# Mutational analysis of an antibody Fv designed against a LuxR-type domain

The target was an HTH luxR-type domain-containing protein from Eubacteriales.

Target sequence: MLTRSEVVVSKSHYNEIANKYKLTKRERQLGFLKLAGFSNYRITQCYGISVMTVKKHFTHIYEKMFVHGRKEFVQLFEEEIKIV

Starting Fv, numbered sequentially along each chain: VH: QVQLVQSGAEVKKPGSSVKVSCKASGGFKPLYSIHWVRQAPGQGLEWMGEIFHFVELIDYNQRFKGRVTITADESTSTAYMELSSLRSEDTAVYYCARGNYSTTSGAMDIWGQGTLVTVSS VL: DIVMTQTPLSLSVTPGQPASISCRSSQSLLDDNGNTLLHWYLQKPGQSPQLLIYEVSNRASGVPDRFSGSGSGTDFTLKISRVEAEDVGVYYCMQLLTPQRTFGQGTKLEIK

The two are predicted to dock like this:
Amino acid sequence: MLTRSEVVVSKSHYNEIANKYKLTKRERQLGFLKLAGFSNYRITQCYGISVMTVKKHFTHIYEKMFVHGRKEFVQLFEEEIKIV
Amino acid sequence: QVQLVQSGAEVKKPGSSVKVSCKASGGFKPLYSIHWVRQAPGQGLEWMGEIFHFVELIDYNQRFKGRVTITADESTSTAYMELSSLRSEDTAVYYCARGNYSTTSGAMDIWGQGTLVTVSS
Amino acid sequence: DIVMTQTPLSLSVTPGQPASISCRSSQSLLDDNGNTLLHWYLQKPGQSPQLLIYEVSNRASGVPDRFSGSGSGTDFTLKISRVEAEDVGVYYCMQLLTPQRTFGQGTKLEIK
């Protein structure tokens, strides 16, 4: 099991990937929180929105990025981002 | 080596404001946040708020929300905490701490040296 | 707010003996990713706090293996297998499950 203990992302590379898949500003923010390991529960508390709304956002993000869930989403960034 | 270096001690009058700075020597990184925590003399730790600058997310302890403002300046890698309407009960050491979302789920793995703020009439 | 309750609030330990500190939360600290967001900090006399254990049982870098953490749900324990003089200070548990982060009251460890 990967601990996901080391997700290394540059600001410019994250934004390049987000632009490539045409993520909205909100989708870009939520996607980054998912990379940071935020639970859906925490996201609901930070933004005052329902868990169903959070799940809908991620379903749409995953569809835009052609991934099937959180694991593939995280892997996409790990494989496309080189951080120094 | 990453260090958080805070501004120096301050003596303030009741009713005034104080702004404490916290500079990250290694710079701001996307998966790092800055927490602010205070400790009154002889007391425990009290969380004040957290700024996650990359996603423009700021959370405040509600007991301070009306009096505390947390900001960050990415160009200088410096976070700020401003506490207004100071009272004698606000006399405390104020710490900044790095929340590490890369490895520890946001736990505060690096702490500044602390800034003593004394509020006296 | 999630209330974090530590017991005991103070303990005095003979060098070489074990110590155990309890932390109880007013609700489960398990998130929907399967992580339990309970952390331990140590503040040695005259120093800033330092991270000791994160996510219940993971030792932070440089923390001796005589420190261990355990627990789940709402009940957590920090253990020191053999207390040394350098372990003196105040131990705090903290939850990061909710944006309203909260600390326990602290447990002061002394050598007798």

All structures and all effects on binding described here were computed rather than measured.

(1) With heavy L31W, in CDR-H1, predicted target engagement was reduced relative to the starting design. The leucine had rested against target V7, F32 and A36, whereas tryptophan left V7 and added V8 and L35. Heavy L57 reached target Y47, but hydrogen bonds from heavy Y101 to target R42 and from heavy S102 to the target V7 backbone disappeared. The bulky indole may have disturbed CDR-H3, and it was not kept.

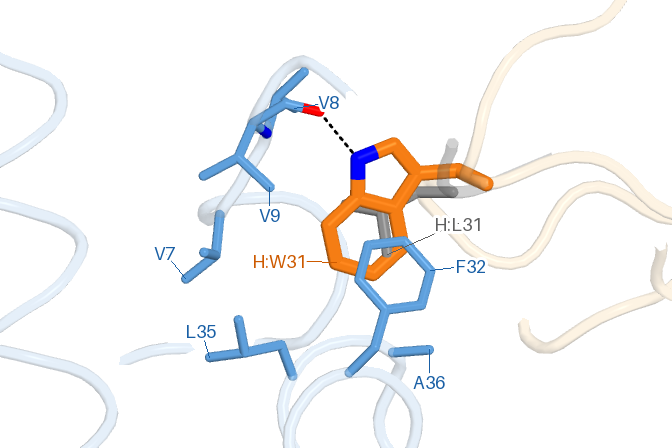
Heavy L31W beside target V7, V8, F32, L35 and A36, with the old side chain gray, the new one orange and target residues blue. Only one of the repeated predictions is pictured each time, with dashes for its possible hydrogen bonds; the text counts only contacts that most of the models share.

(2) Swapping in heavy L31F gave a stronger predicted binder. Phenylalanine lay against target F32, L35 and A36, a hydrophobic stretch of helix, and light P99 gained contact with target R42. The heavy S102 hydrogen bond was again lost, but that of heavy Y101 survived, suggesting that this ring was more easily accommodated than the indole. This variant became the best design so far.

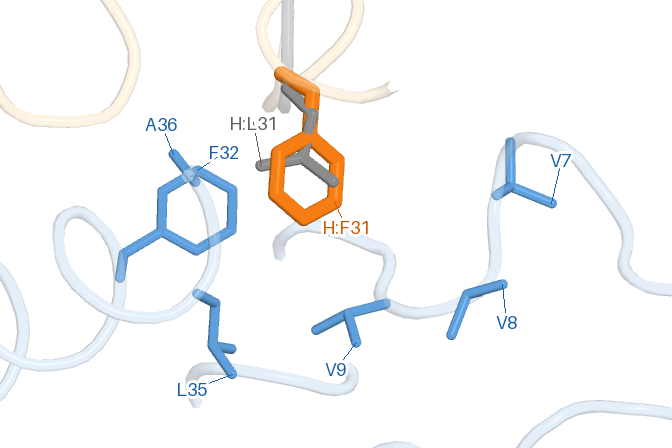
Heavy L31F beside target V7, V8, F32, L35 and A36.

(3) Once light D31G was made in CDR-L1, the Fv was predicted to grip the target far more loosely than the best design so far. The aspartate had leaned on S39 in a target loop, while glycine made no lasting contact. Loss of that support, perhaps with added flexibility in CDR-L1, could explain the decline. The aspartate was retained.

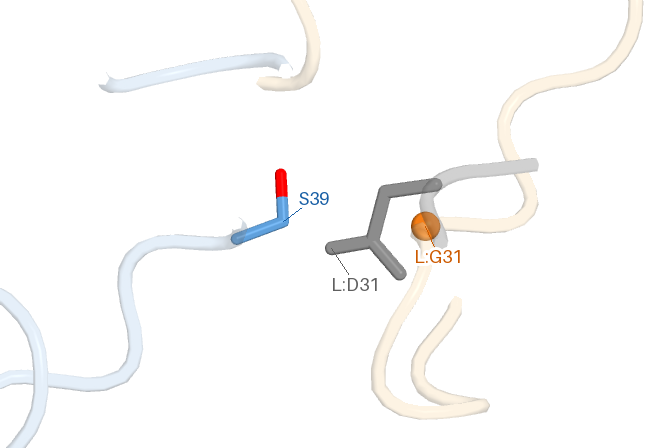
Light D31G beside target S39.

(4) Heavy S33T, in CDR-H1, improved predicted engagement and was carried forward. Neither serine nor threonine touched the target consistently. Elsewhere, heavy P30 left target S10, and target R42 lost both its salt bridge with heavy E50 and its contact with light P99. These changes did not explain the gain, although a β-branched side chain might have steadied the loop.

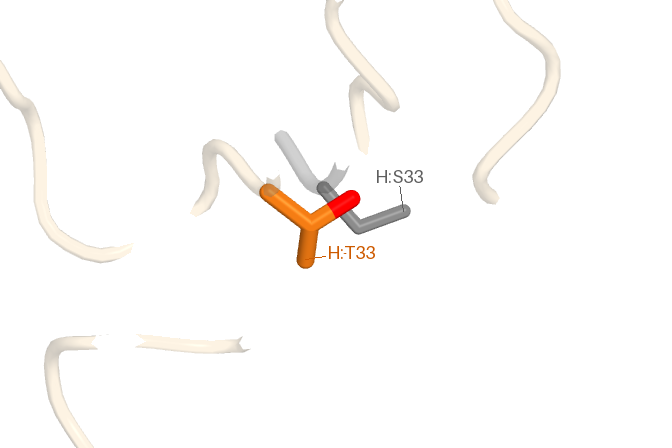
Heavy S33T, with no target residue near enough to be drawn.

(5) Introducing heavy S102A in CDR-H3 left an about equally good predicted binder. Serine had only grazed target E6 and V7, and alanine similarly brushed E6 and V8. The hydroxyl, which had already lost its hydrogen bond, apparently contributed little. The mutation was not adopted.

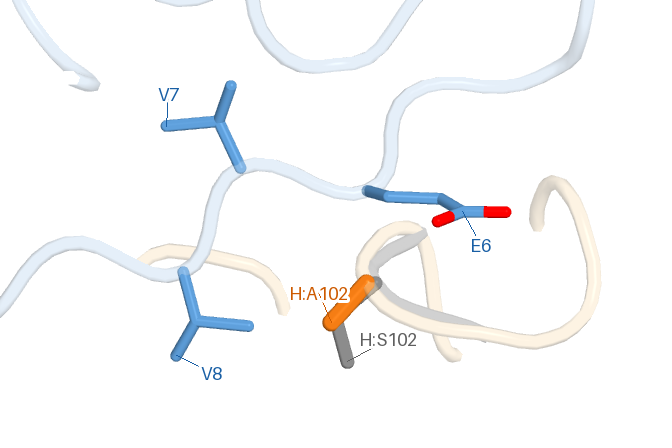
Heavy S102A near target E6, V7 and V8.

(6) With heavy P30L in CDR-H1 and heavy S102E in CDR-H3, the modelled grip was looser than that of the best design so far. Leucine preserved the proline's contacts with target K11 and F32 and added S10. Glutamate merely skimmed target R4 and S5, and heavy F31 lost contact with target V7. Removing proline may have relaxed a useful loop shape, but neither mutation was tested alone. Both were set aside.

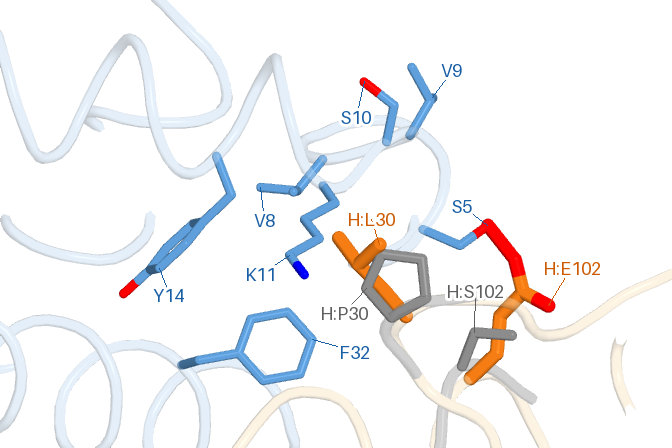
Heavy P30L and S102E with target S5, V8, S10, K11 and F32.

(7) Heavy F54A, in CDR-H2, greatly reduced predicted engagement and was rejected. The phenyl ring had spanned target K11, Y14 and F32, of which alanine reached only F32. A methyl group was probably too small to cover this helical surface, formed by aromatic rings and the aliphatic part of a lysine.

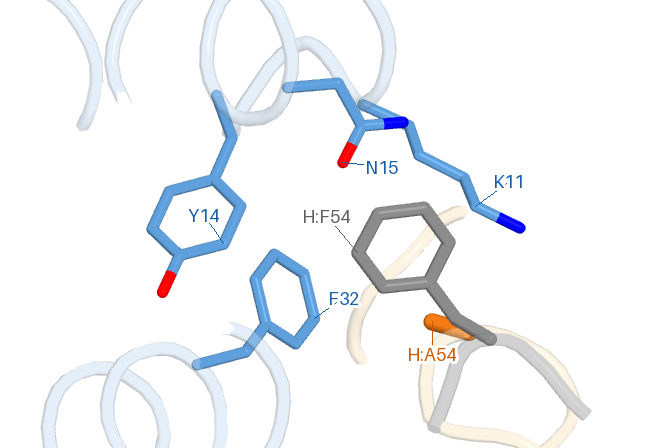
Heavy F54A with target K11, Y14, N15 and F32.

(8) Swapping in heavy F52R in CDR-H2 together with heavy S102T produced a much weaker predicted binder. Arginine stayed against target L33 and F38 but lost F32, while threonine scarcely met target E6. Neighbouring contacts were also rearranged: heavy V55 left target L33, and heavy L57 traded target C46 for L33. A charge on this hydrophobic patch was the likelier cause, although the pairing prevented a firm assignment. Neither mutation was kept.

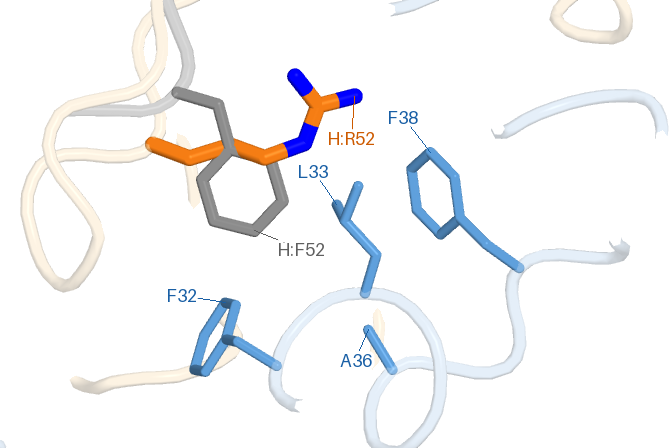
Heavy F52R with target F32, L33, A36 and F38.

(9) Once heavy L57W was made in CDR-H2, the Fv was predicted to hold the target far more loosely. Leucine had fitted against target C46 and Y47. Tryptophan stayed on C46 and hydrogen-bonded to its backbone but lost Y47, while light P99 left target C46 and heavy P30 shifted from target K11 to S10. The new bond apparently could not offset a poorer fit, and leucine was retained.

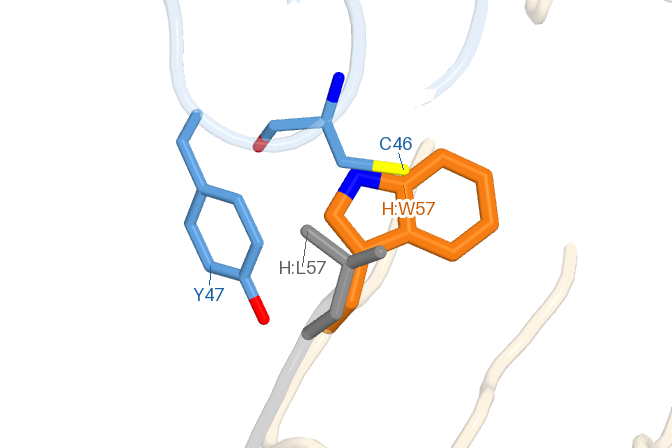
Heavy L57W with target C46 and Y47.

(10) Heavy S102E combined with light R101T, in CDR-L3, improved predicted engagement. The light-chain arginine had placed a positive charge near target R42, whereas threonine made no stable target contact, and the salt bridge from heavy E50 to target R42 returned. The new glutamate settled against target V8, and light D32 hydrogen-bonded to the target N40 backbone. Heavy F31 exchanged target V7 for S5, and light N33 left target S39. Relief of charge repulsion was a plausible explanation, but neither mutation was isolated. Both entered the best design so far.

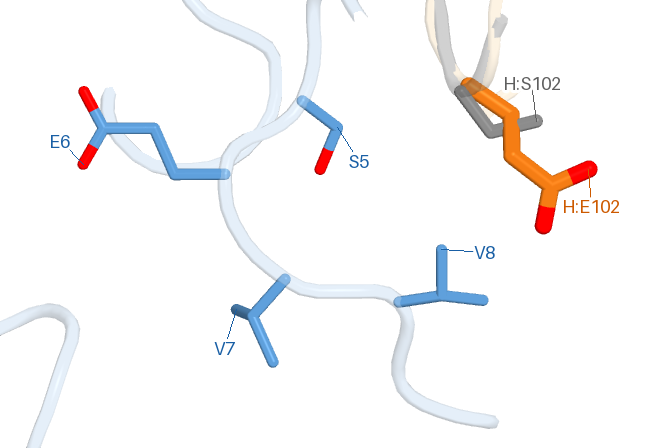
Heavy S102E with target S5, E6, V7 and V8.

(11) Introducing heavy F54W and heavy E102I gave a weaker predicted binder. Tryptophan met target K11, Y14 and F32, just as phenylalanine had, so its extra bulk reached no new partner. Isoleucine gave up target V8 and only brushed R4 and S5. Heavy F31 lost target S5 and V8, although light L96 gained contact with target R42. A poorer fit to the target's N-terminal loop may have been responsible, through either mutation, and both were discarded.

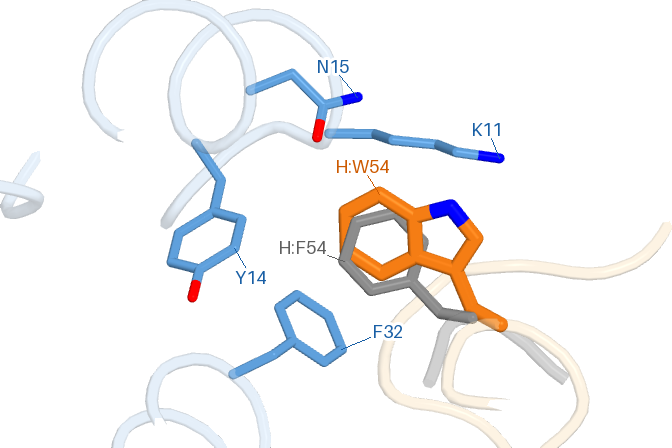
Heavy F54W with target K11, Y14, N15 and F32.

(12) With the framework mutation light Y54L, the predicted grip was about as tight as that of the best design so far. Tyrosine had made no persistent contact, whereas leucine touched target L2, and the salt bridge from light E55 to target R4 was lost. The hydrophobic gain and electrostatic loss may have cancelled. Tyrosine was retained.

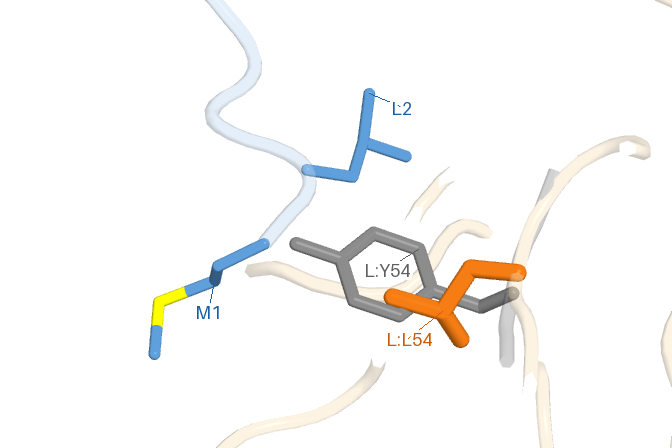
Light Y54L with target M1 and L2.

(13) Light D31E and D32S, both in CDR-L1, left predicted engagement comparable to the best design so far. Glutamate remained against target S39 and formed a hydrogen bond to it, while serine surrendered the packing and hydrogen bonds that light D32 had made with target S39 and N40. Light N35 gained a hydrogen bond to the target G37 backbone, but contacts elsewhere with target R4, V8 and R42 lapsed. The new polar contacts seemed to compensate for the losses. The pair was not carried forward.

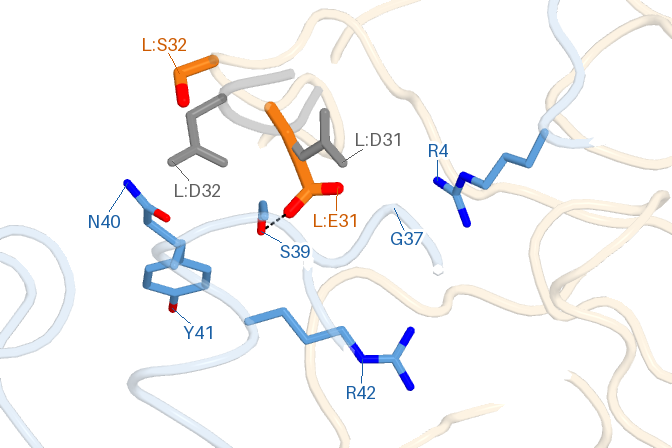
Light D31E and D32S with target R4, G37, S39, N40, Y41 and R42.

(14) Swapping in heavy P30W in CDR-H1 and light P99Q in CDR-L3 yielded a far weaker predicted binder. Tryptophan added target S10 to the existing contacts with K11 and F32, while glutamine kept target Q45 but lost C46. Heavy F31 left target V8, heavy Y101 left target A36, and light D32 lost its hydrogen bond to target S39. Such scattered losses suggested altered loop shapes, although the share due to each mutation was unresolved. Both prolines stayed.

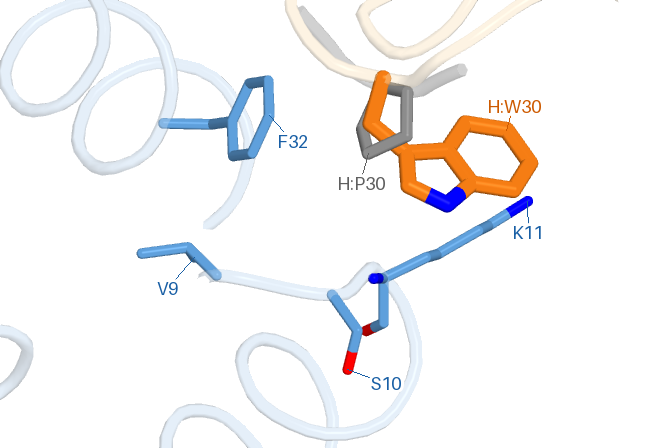
Heavy P30W with target V9, S10, K11 and F32.

(15) Once heavy F31S was made, the Fv was predicted to grip about as tightly as the best design so far. Phenylalanine had contacted target S5, V8, V9, F32, L35 and A36, while serine only grazed F32. The contacts did not explain this tolerance, which suggested that the earlier benefit of heavy L31F depended on the surrounding sequence or on something other than ring packing. Phenylalanine was retained.

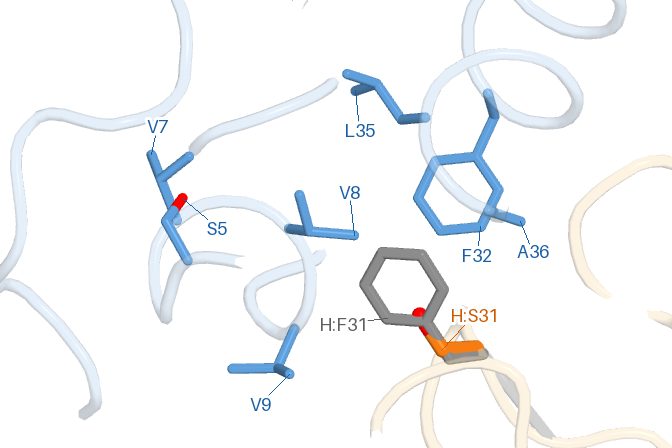
Heavy F31S with target S5, V8, V9, F32, L35 and A36.

The best design overall was variant 10, which carried heavy L31F, S33T and S102E and light R101T. It was predicted to bind far better than the starting Fv, and its interface was modelled with confidence.

Final sequence: VH: QVQLVQSGAEVKKPGSSVKVSCKASGGFKPFYTIHWVRQAPGQGLEWMGEIFHFVELIDYNQRFKGRVTITADESTSTAYMELSSLRSEDTAVYYCARGNYETTSGAMDIWGQGTLVTVSS VL: DIVMTQTPLSLSVTPGQPASISCRSSQSLLDDNGNTLLHWYLQKPGQSPQLLIYEVSNRASGVPDRFSGSGSGTDFTLKISRVEAEDVGVYYCMQLLTPQTTFGQGTKLEIK

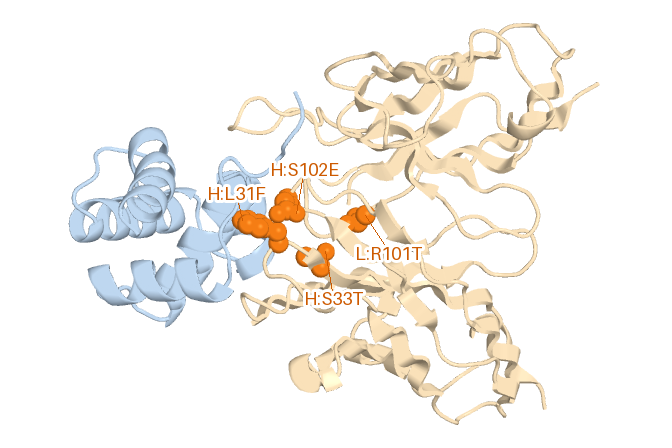
The final complex, with the target pale blue, the Fv pale orange and side chains that differ from the start as orange spheres.

Taken together, the predictions favored a hydrophobic CDR-H2 of well-matched size: phenylalanine at heavy 54 against target K11, Y14 and F32, leucine at heavy 57 against target L33, C46 and Y47, and probably phenylalanine at heavy 52 against target F32, L33, A36 and F38. In the final model, salt bridges from heavy E56 and E74 to target K25 and K11, respectively, accompanied this packing, although neither was tested. Threonine was preferred to serine at heavy 33. At heavy 31, phenylalanine surpassed leucine, yet serine later served about as well.

On the polar side of the site, the predictions favored an acidic residue at light 31 beside target S39. They also favored neutral threonine at light 101 together with glutamate at heavy 102, a combination in which heavy E50 paired with target R42. They argued against tryptophan at heavy 31 or 57 and against stripping the side chain from heavy 54 or light 31. Less directly, through paired mutations, they argued against positive charge at heavy 52 or light 101 and against replacing the prolines at heavy 30 and light 99.